# Mutating a nanobody against a DNA-binding protein

The target is a DNA-binding protein, or possibly one domain of it: MTPEIEELLERAKLSQKAAANLLRDGFANFAASRAYYSMFYMALLLFKGLSFSTHSAVIAAYGKEFAKTKLLDPEFHRLLLEAQDRRNIGDYGMIGGIEEKEAQEIIDWSKKFSRAAEKYFTQAF

The starting binder is a nanobody, numbered sequentially along its chain: DVQLVESGGGLVQAGGSLRLSCAASGFTFSDYIMYWGRQAPGKGREWVSGIDDSGSDTAYASSVKGRFTISRDNAKNTLYLQMNNLKPEDTALYYCVKDPDPMSGSIKRPDEFFYWGQGTQVTVSS

Backbone model:
């Protein structure tokens, strides 16, 4: 692995740990944001550090290159889109935005995506 | 370079109040989620409070809810923690914390993950 790829993997793992810690401490909206960043970093890892200008561009590239082609499960593209929508709700003005149960669901999805993406990356590269 | 400079700590009697400030520079303060964290002697770091970029969504640890109020002034690049009805259990080094960059156009130069300031000591005597 290159240093850039190792950094993305570490940031994804740190984001998952932070999300779990924030949720445990009662910070559900903030936990959801961290879980989304975990998925975002793993999506970037699949592109080997190619630069993108927006989160939407990364998610669209994942949809085109991995989901449409069936190289990875198309469900992960749906999860990235849903997590982004929930993160935006949780990041802005969110009294009652993201509940503990929903934040846990996003964390669980982030772990599933990370396992699939990491397995694909290590087998293909 | 990111800088977070906390101030307003000190020695206070139980039941008293303090207001912490954090002067932020080196990044666009109004774009970031910010937190207060603390570390009591002999214990690990814990989250105290969080506030979104606009200041409209906040969260508090159960141990401080109803007593502490987080706020921010984006025009002054300053984060605040109003601490009321202080207890000896609140004695800790209090840190201003910057959320990681939510948008990175390049992985070659990722920002620090959570950036923690130097901290300001709060000591609550019984």
């Amino acid at each position: 692995m290159t240093p850039e790829i190792e950094e993305l993997l570490e940031r994804a793992k740190l984001s998952q740990k932070a999300a779990a810690n924030l949720l445990r401490d009662g910070f559900a909206n903030f936990a959801a944001s961290r879980a989304y960043y975990s998925m975002f970093y793993m999506a970037l890892l699949l592109f080997k550090g190619l630069s993108f200008s927006t989160h939407s561009a990364v998610i669209a590239a994942y949809g085109k290159e991995f989901a449409k082609t069936k190289l990875l499960d198309p469900e992960f593209h749906r999860l990235l889109l849903e997590a982004q929508d929930r993160r935006n709700i949780g990041d802005y003005g969110m009294i009652g935005g993201i509940e503990e149960k929903e934040a846990q669901e996003i964390i669980d999805w982030s772990k599933k995506f990370s396992r699939a993406a990491e397995k694909y990356f290590t087998q293909a590269f | 370079d990111v800088q977070l400079v906390e101030s307003g700590g000190g020695l206070v009697q139980a039941g008293g109040s303090l207001r912490l400030s954090c002067a932020a520079s080196g990044f666009t303060f109004s774009d970031y989620i910010m937190y207060w964290g603390r570390q009591a002697p002999g214990k690990g770091r814990e989250w105290v409070s969080g506030i979104d970029d606009s200041g409209s969504d906040t969260a508090y640890a159960s141990s401080v809810k109803g007593r502490f109020t987080i706020s921010r002034d984006n025009a002054k690049n300053t984060l605040y923690l109003q601490m009321n009805n202080l207890k000896p259990e609140d004695t800790a080094l209090y840190y201003c914390v910057k959320d990681p960059d939510p948008m990175s156009g390049s992985i070659k130069r990722p920002d620090e993950f959570f950036y923690w300031g130097q901290g300001t000591q709060v000591t609550v005597s019984s």

Every structure and outcome here comes from computation, and no affinity has been measured.

## 1. T58I

What does T58I do to the binder's predicted affinity? It increases it, and this mutant replaces the starting design as the reference, the best design so far.

Threonine and isoleucine at this CDR2 position both only graze target F30. Nearby, binder D57 settles against target N29 and leaves M94, while binder M103 leaves target H55. These contacts do not clearly explain the gain.

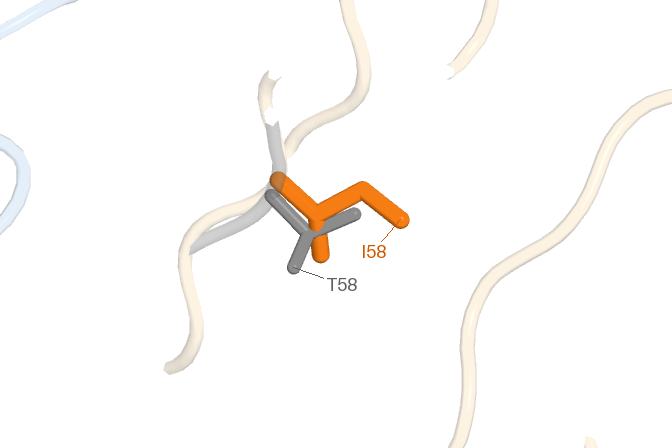
T58I has no target residue close enough to draw; close-ups show old side chains in gray, new ones in orange and target residues in blue. Throughout, dashed lines are the polar contacts of just the one model drawn; the discussion ignores those that don't recur across predictions.

## 2. F113S

Is the F113S mutant predicted to bind less or more avidly than the reference? Much less avidly.

In CDR3, F113 lies against target R11, L14 and S15, whereas serine only brushes R11. New contacts from binder I107 and P110 do not compensate. This helical surface probably needs a large nonpolar side chain to cover it, so F113 stays.

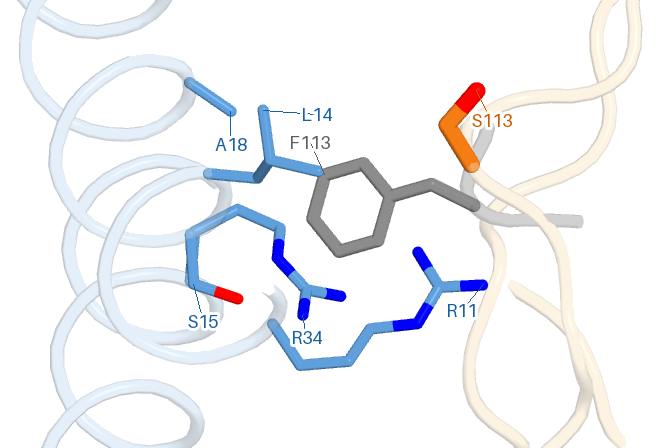
F113S with target R11, L14, S15, A18 and R34.

## 3. D101S+F113R

Would D101S+F113R loosen the binder's modelled grip? Yes, severely, and no reliable pose emerges.

In the reference, D101 of CDR3 forms a salt bridge with target R34, rests against Y37 and hydrogen-bonds to Y41. Serine is shorter and uncharged, while arginine at binder position 113 would put a positive charge near target R11. Either could be responsible, and neither is kept.

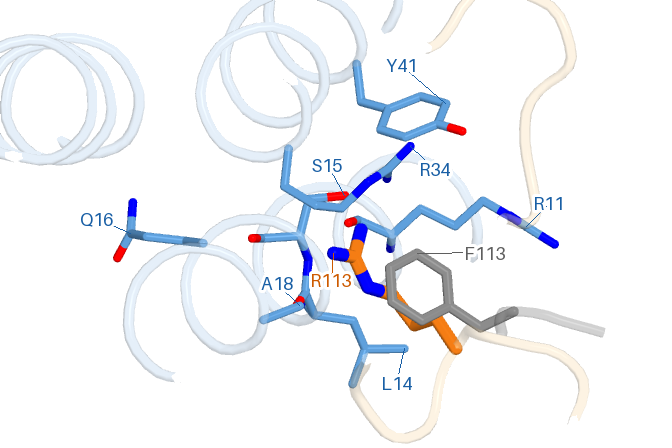
F113R laid onto the reference pose, with target R11, L14, S15 and R34 among the residues drawn.

## 4. Y35R+I107D

Does Y35R+I107D hurt predicted binding? Yes, badly enough that the binder cannot be placed with confidence.

Y35 in CDR1 normally meets target F30, and I107 in CDR3 nestles against target F40, F52 and T54. Both mutations put a charge against aromatic surface, where shedding water is likely to be costly. Their effects cannot be separated, and the pair is dropped.

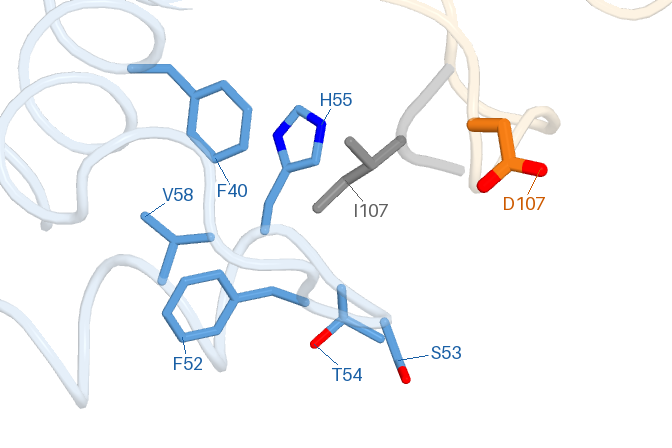
I107D laid onto the reference pose, with target F40, F52, S53, T54, H55 and V58.

## 5. D111I+E112Q

Is D111I+E112Q expected to be deleterious to binding? Yes, strongly, and the modelled complex becomes uncertain.

Binder D111 hydrogen-bonds through its backbone to target R11, which binder E112 only skims. These light contacts hardly explain so large a loss. Removing two negative charges near an arginine may matter, as may a change in CDR3 shape. The reference stands.

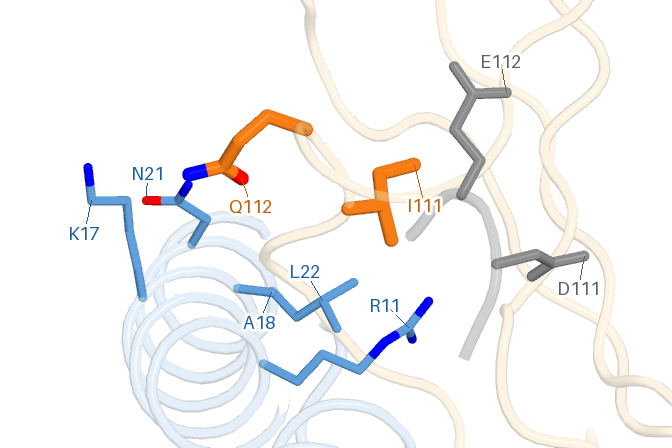
D111I+E112Q laid onto the reference pose, with target R11, K17, A18, N21 and L22.

## 6. D57N+D99E

Does D57N+D99E affect how the binder is predicted to bind? It seems to: binding weakens, so the pair is set aside.

Asparagine at CDR2 position 57 removes a like charge near target D91, but gives up the hydrogen bond to target N29. In CDR3, E99 keeps the salt bridge that D99 makes with target R34. The pose shifts, bringing new backbone hydrogen bonds to target R11 and Y41. Either the lost bond or the longer acid could underlie the decline.

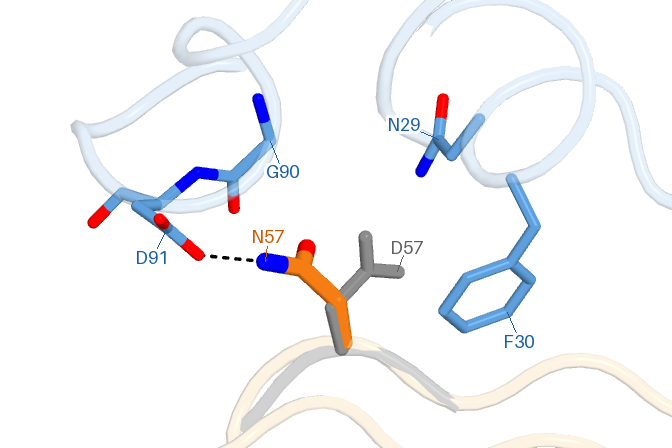
D57N with target N29, F30, G90 and D91.

## 7. Y35V+F113N

How does Y35V+F113N change the computed affinity? It falls sharply, leaving no trustworthy pose.

Two binder aromatics go at once: Y35 from target F30, and F113 from target R11, L14 and S15. The smaller replacements would cover less surface. Given F113S, position 113 could account for the loss, so this says little about valine at 35. Both aromatics stay.

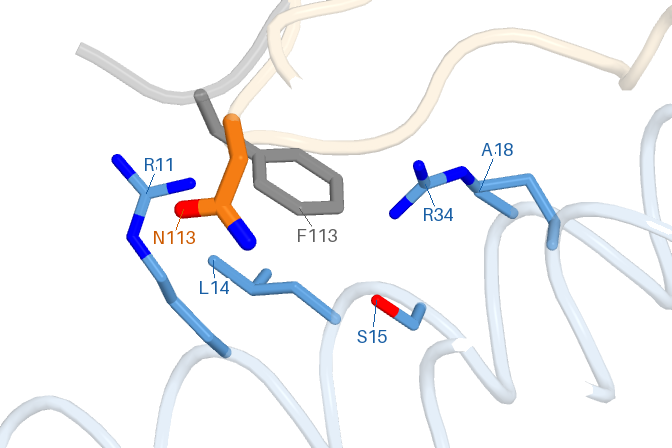
F113N laid onto the reference pose, with target R11, L14, S15, A18 and R34.

## 8. D101N+P110N

Should the D101N+P110N mutant bind less or more avidly than the reference? About equally avidly, by prediction, so the reference is unchanged.

Binder N101 trades the salt bridge to target R34 for a hydrogen bond and keeps the contacts with Y37 and Y41. In CDR3, N110 touches target E7 and R11 more lightly than proline does. Binder F113 and F114 also lose contact with target R11 and R34, respectively. Size and hydrogen bonding may matter more than charge at position 101.

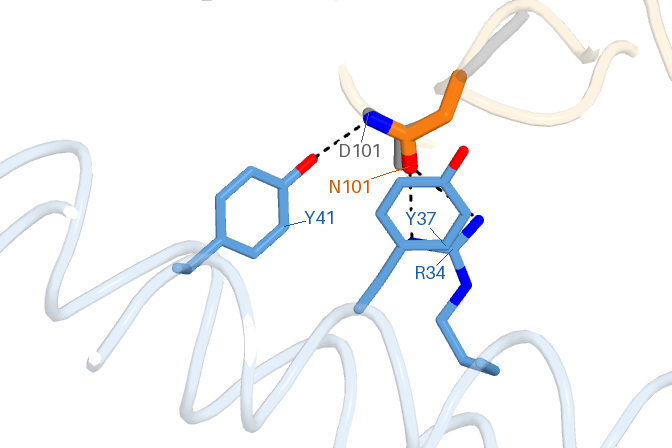
D101N with target R34, Y37 and Y41.

## 9. D101E+F114S

If the D101E+F114S mutant were made, would it be expected to lose grip? Yes, by a wide margin, and its pose is unresolved.

Glutamate keeps the charge at binder position 101, but may be too long to fit among target R34, Y37 and Y41. Serine removes the ring that F114 of CDR3 lays against target A18 and R34. The blame cannot be divided, and neither mutation is retained.

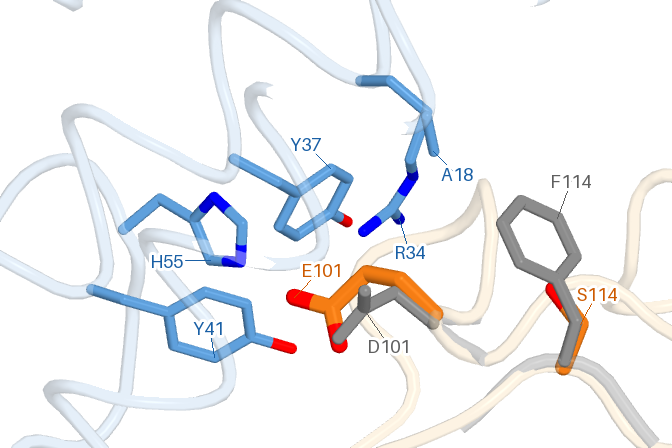
D101E+F114S laid onto the reference pose, with target A18, R34, Y37, Y41 and H55.

## 10. S56E+D57Q

Does S56E+D57Q harm binding in the model? Yes, it does, and the reference remains.

Binder S56 in CDR2 sits at the edge of target D91, while E56 finds no lasting partner, perhaps because the acids repel. Binder Q57 preserves the hydrogen bond to target N29 and leans on G90, but the pose shifts. Keeping that bond is apparently not enough here.

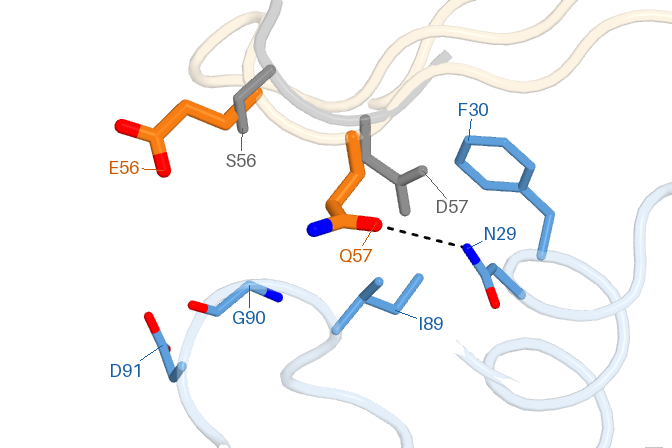
S56E+D57Q with target N29, F30, I89, G90 and D91.

## 11. G105D+E112D

Is G105D+E112D predicted to be deleterious? No, it is advantageous, and both mutations join T58I in the new reference.

G105 in CDR3 only skirts target S53, T54 and H55. Aspartate rests against H55, pairs backbone to backbone with it, and hydrogen-bonds to target Q84 and to both the side chain and backbone of target S56. Binder I107 adds a backbone pairing with target S53, although F113 leaves target R11.

Binder D112, like E112, only grazes target R11. The network around D105 is therefore the likelier source of the gain, since aspartate suits exposed backbone amides at the start of a helix, but neither mutation is tested alone.

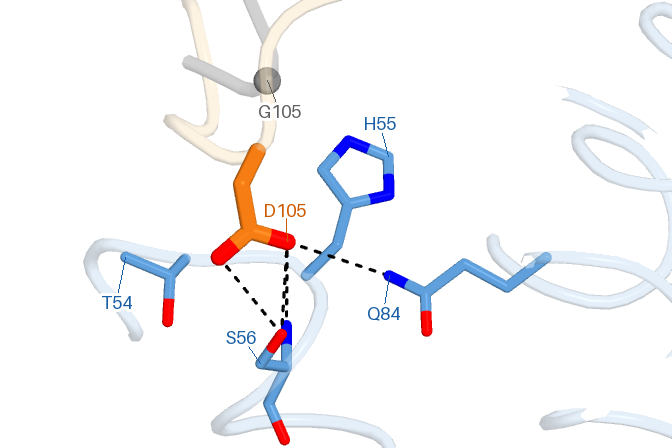
G105D with target T54, H55, S56 and Q84.

## 12. G50D

Does G50D make a difference to predicted binding? It appears to: binding weakens greatly, so glycine stays.

G50 in CDR2 lies just within reach of target F27 and F30. Aspartate hydrogen-bonds to target S33 and Y37 and forms a salt bridge with R87, but in a different pose. The original arrangement probably has no room for a charged group beside those rings.

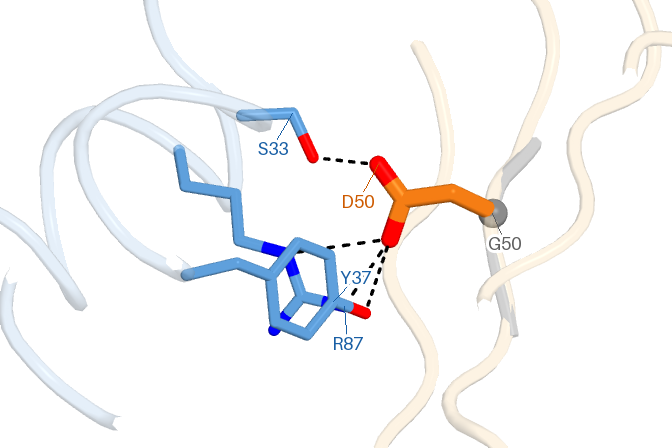
G50D with target S33, Y37 and R87, the old binder laid onto the new pose.

## 13. D52N

What is the effect of D52N on modelled affinity? It drops steeply, and no dependable pose is found.

D52 in CDR2 sits near target D91, so neutralizing it might be expected to relieve repulsion. The contacts do not explain the result. The aspartate may help shape its own loop, and it is retained.

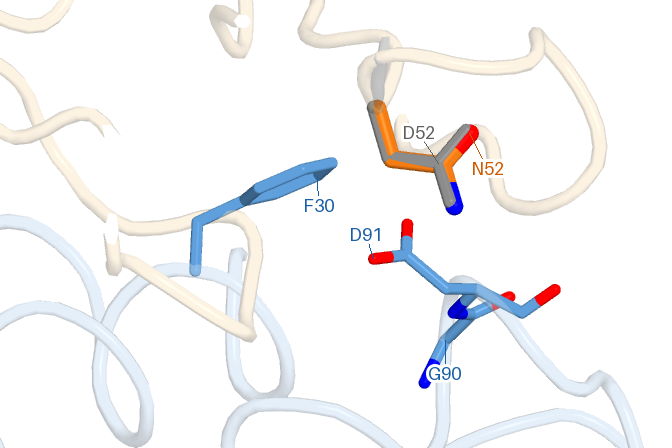
D52N laid onto the reference pose, with target F30, G90 and D91.

## 14. D105F

Is the D105F mutant computed to bind less or more avidly than the reference? Far less avidly.

The hydrogen bonds from binder position 105 to target H55, S56 and Q84 disappear, and the ring moves to target L44. As the pose shifts, binder D101 loses target R34, Y37 and Y41. This polar site seems unable to accommodate a bulky hydrophobe, so D105 stays.

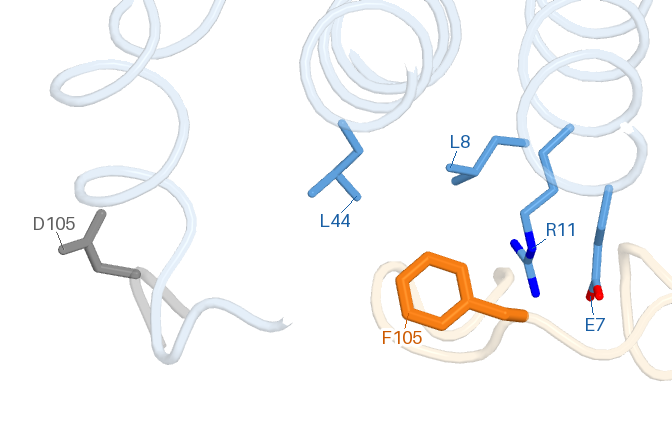
D105F with target E7, L8, R11 and L44, the old binder laid onto the new pose.

## 15. A59W+F114R

Would A59W+F114R cost the binder grip in the prediction? Yes, a great deal, and its placement becomes unreliable.

A59 in CDR2 fits against target F27 and F30, where tryptophan may be too large. Arginine at binder position 114 would replace a ring with a positive charge beside target R34. Either could spoil the fit, and neither is carried forward.

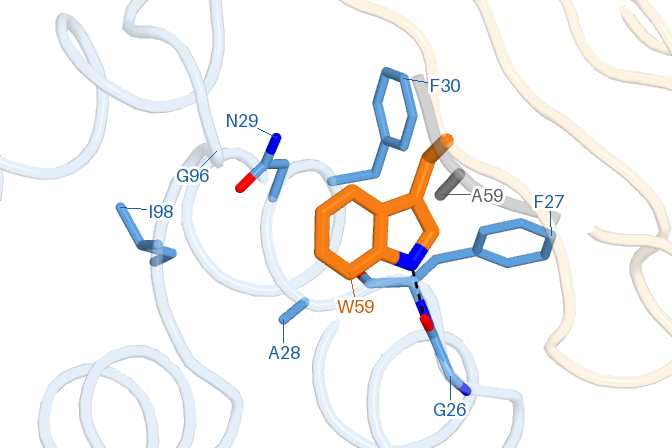
A59W with target F27, N29 and F30 among the residues drawn.

## 16. S56A+P100R

Does S56A+P100R impair predicted binding? Yes, heavily, with no credible pose, so the reference holds.

In the current reference, binder S56 hydrogen-bonds to the backbone of target G90, which alanine's side chain cannot do. P100 in CDR3 presses against target R34, where arginine would add a like charge and relax the loop. Both explanations are plausible.

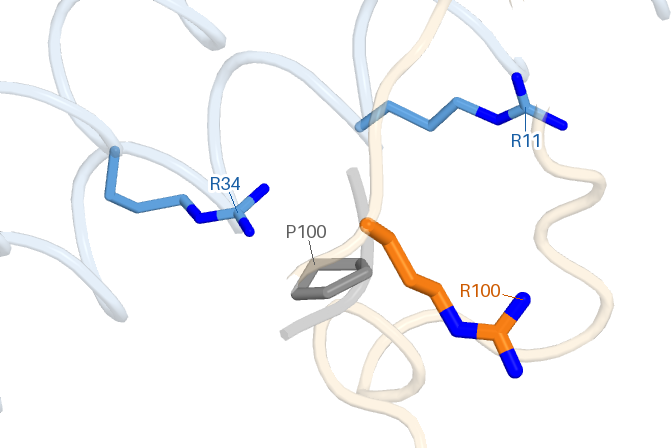
P100R with target R11 and R34.

## What this target wants

The best design carries T58I+G105D+E112D and is predicted, with a confident interface, to bind far better than the start: DVQLVESGGGLVQAGGSLRLSCAASGFTFSDYIMYWGRQAPGKGREWVSGIDDSGSDIAYASSVKGRFTISRDNAKNTLYLQMNNLKPEDTALYYCVKDPDPMSDSIKRPDDFFYWGQGTQVTVSS

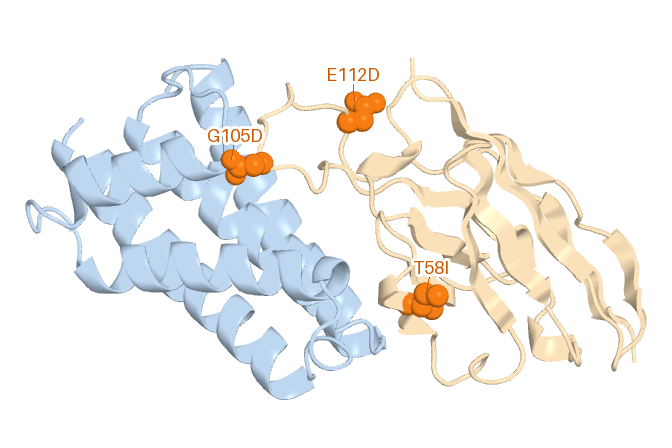
The final complex, with the target pale blue, the binder pale orange and side chains that differ from the start as orange spheres.

The predictions favor nonpolar cover from binder I33, Y35, W47 and A59 around target F27 and F30, and from I107 against target F40 and F52. They also favor aromatic rings at binder 113 and 114, along target L14, S15, A18 and R34. Among these positions, only 113 is tested alone.

At the polar sites, they favor short hydrogen-bonding side chains. Binder D105 engages target H55, S56 and Q84, while binder S56 and D57 reach target G90 and N29. Binder D99 and D101 pair with target R34, although asparagine appears tolerable at 101.

The predictions argue against shrinking F113, adding bulk at 105, putting aspartate at 50 or neutralizing D52. Less certainly, because the evidence comes from paired mutations, they discourage charges on the aromatic patches and positive residues near target R11 and R34.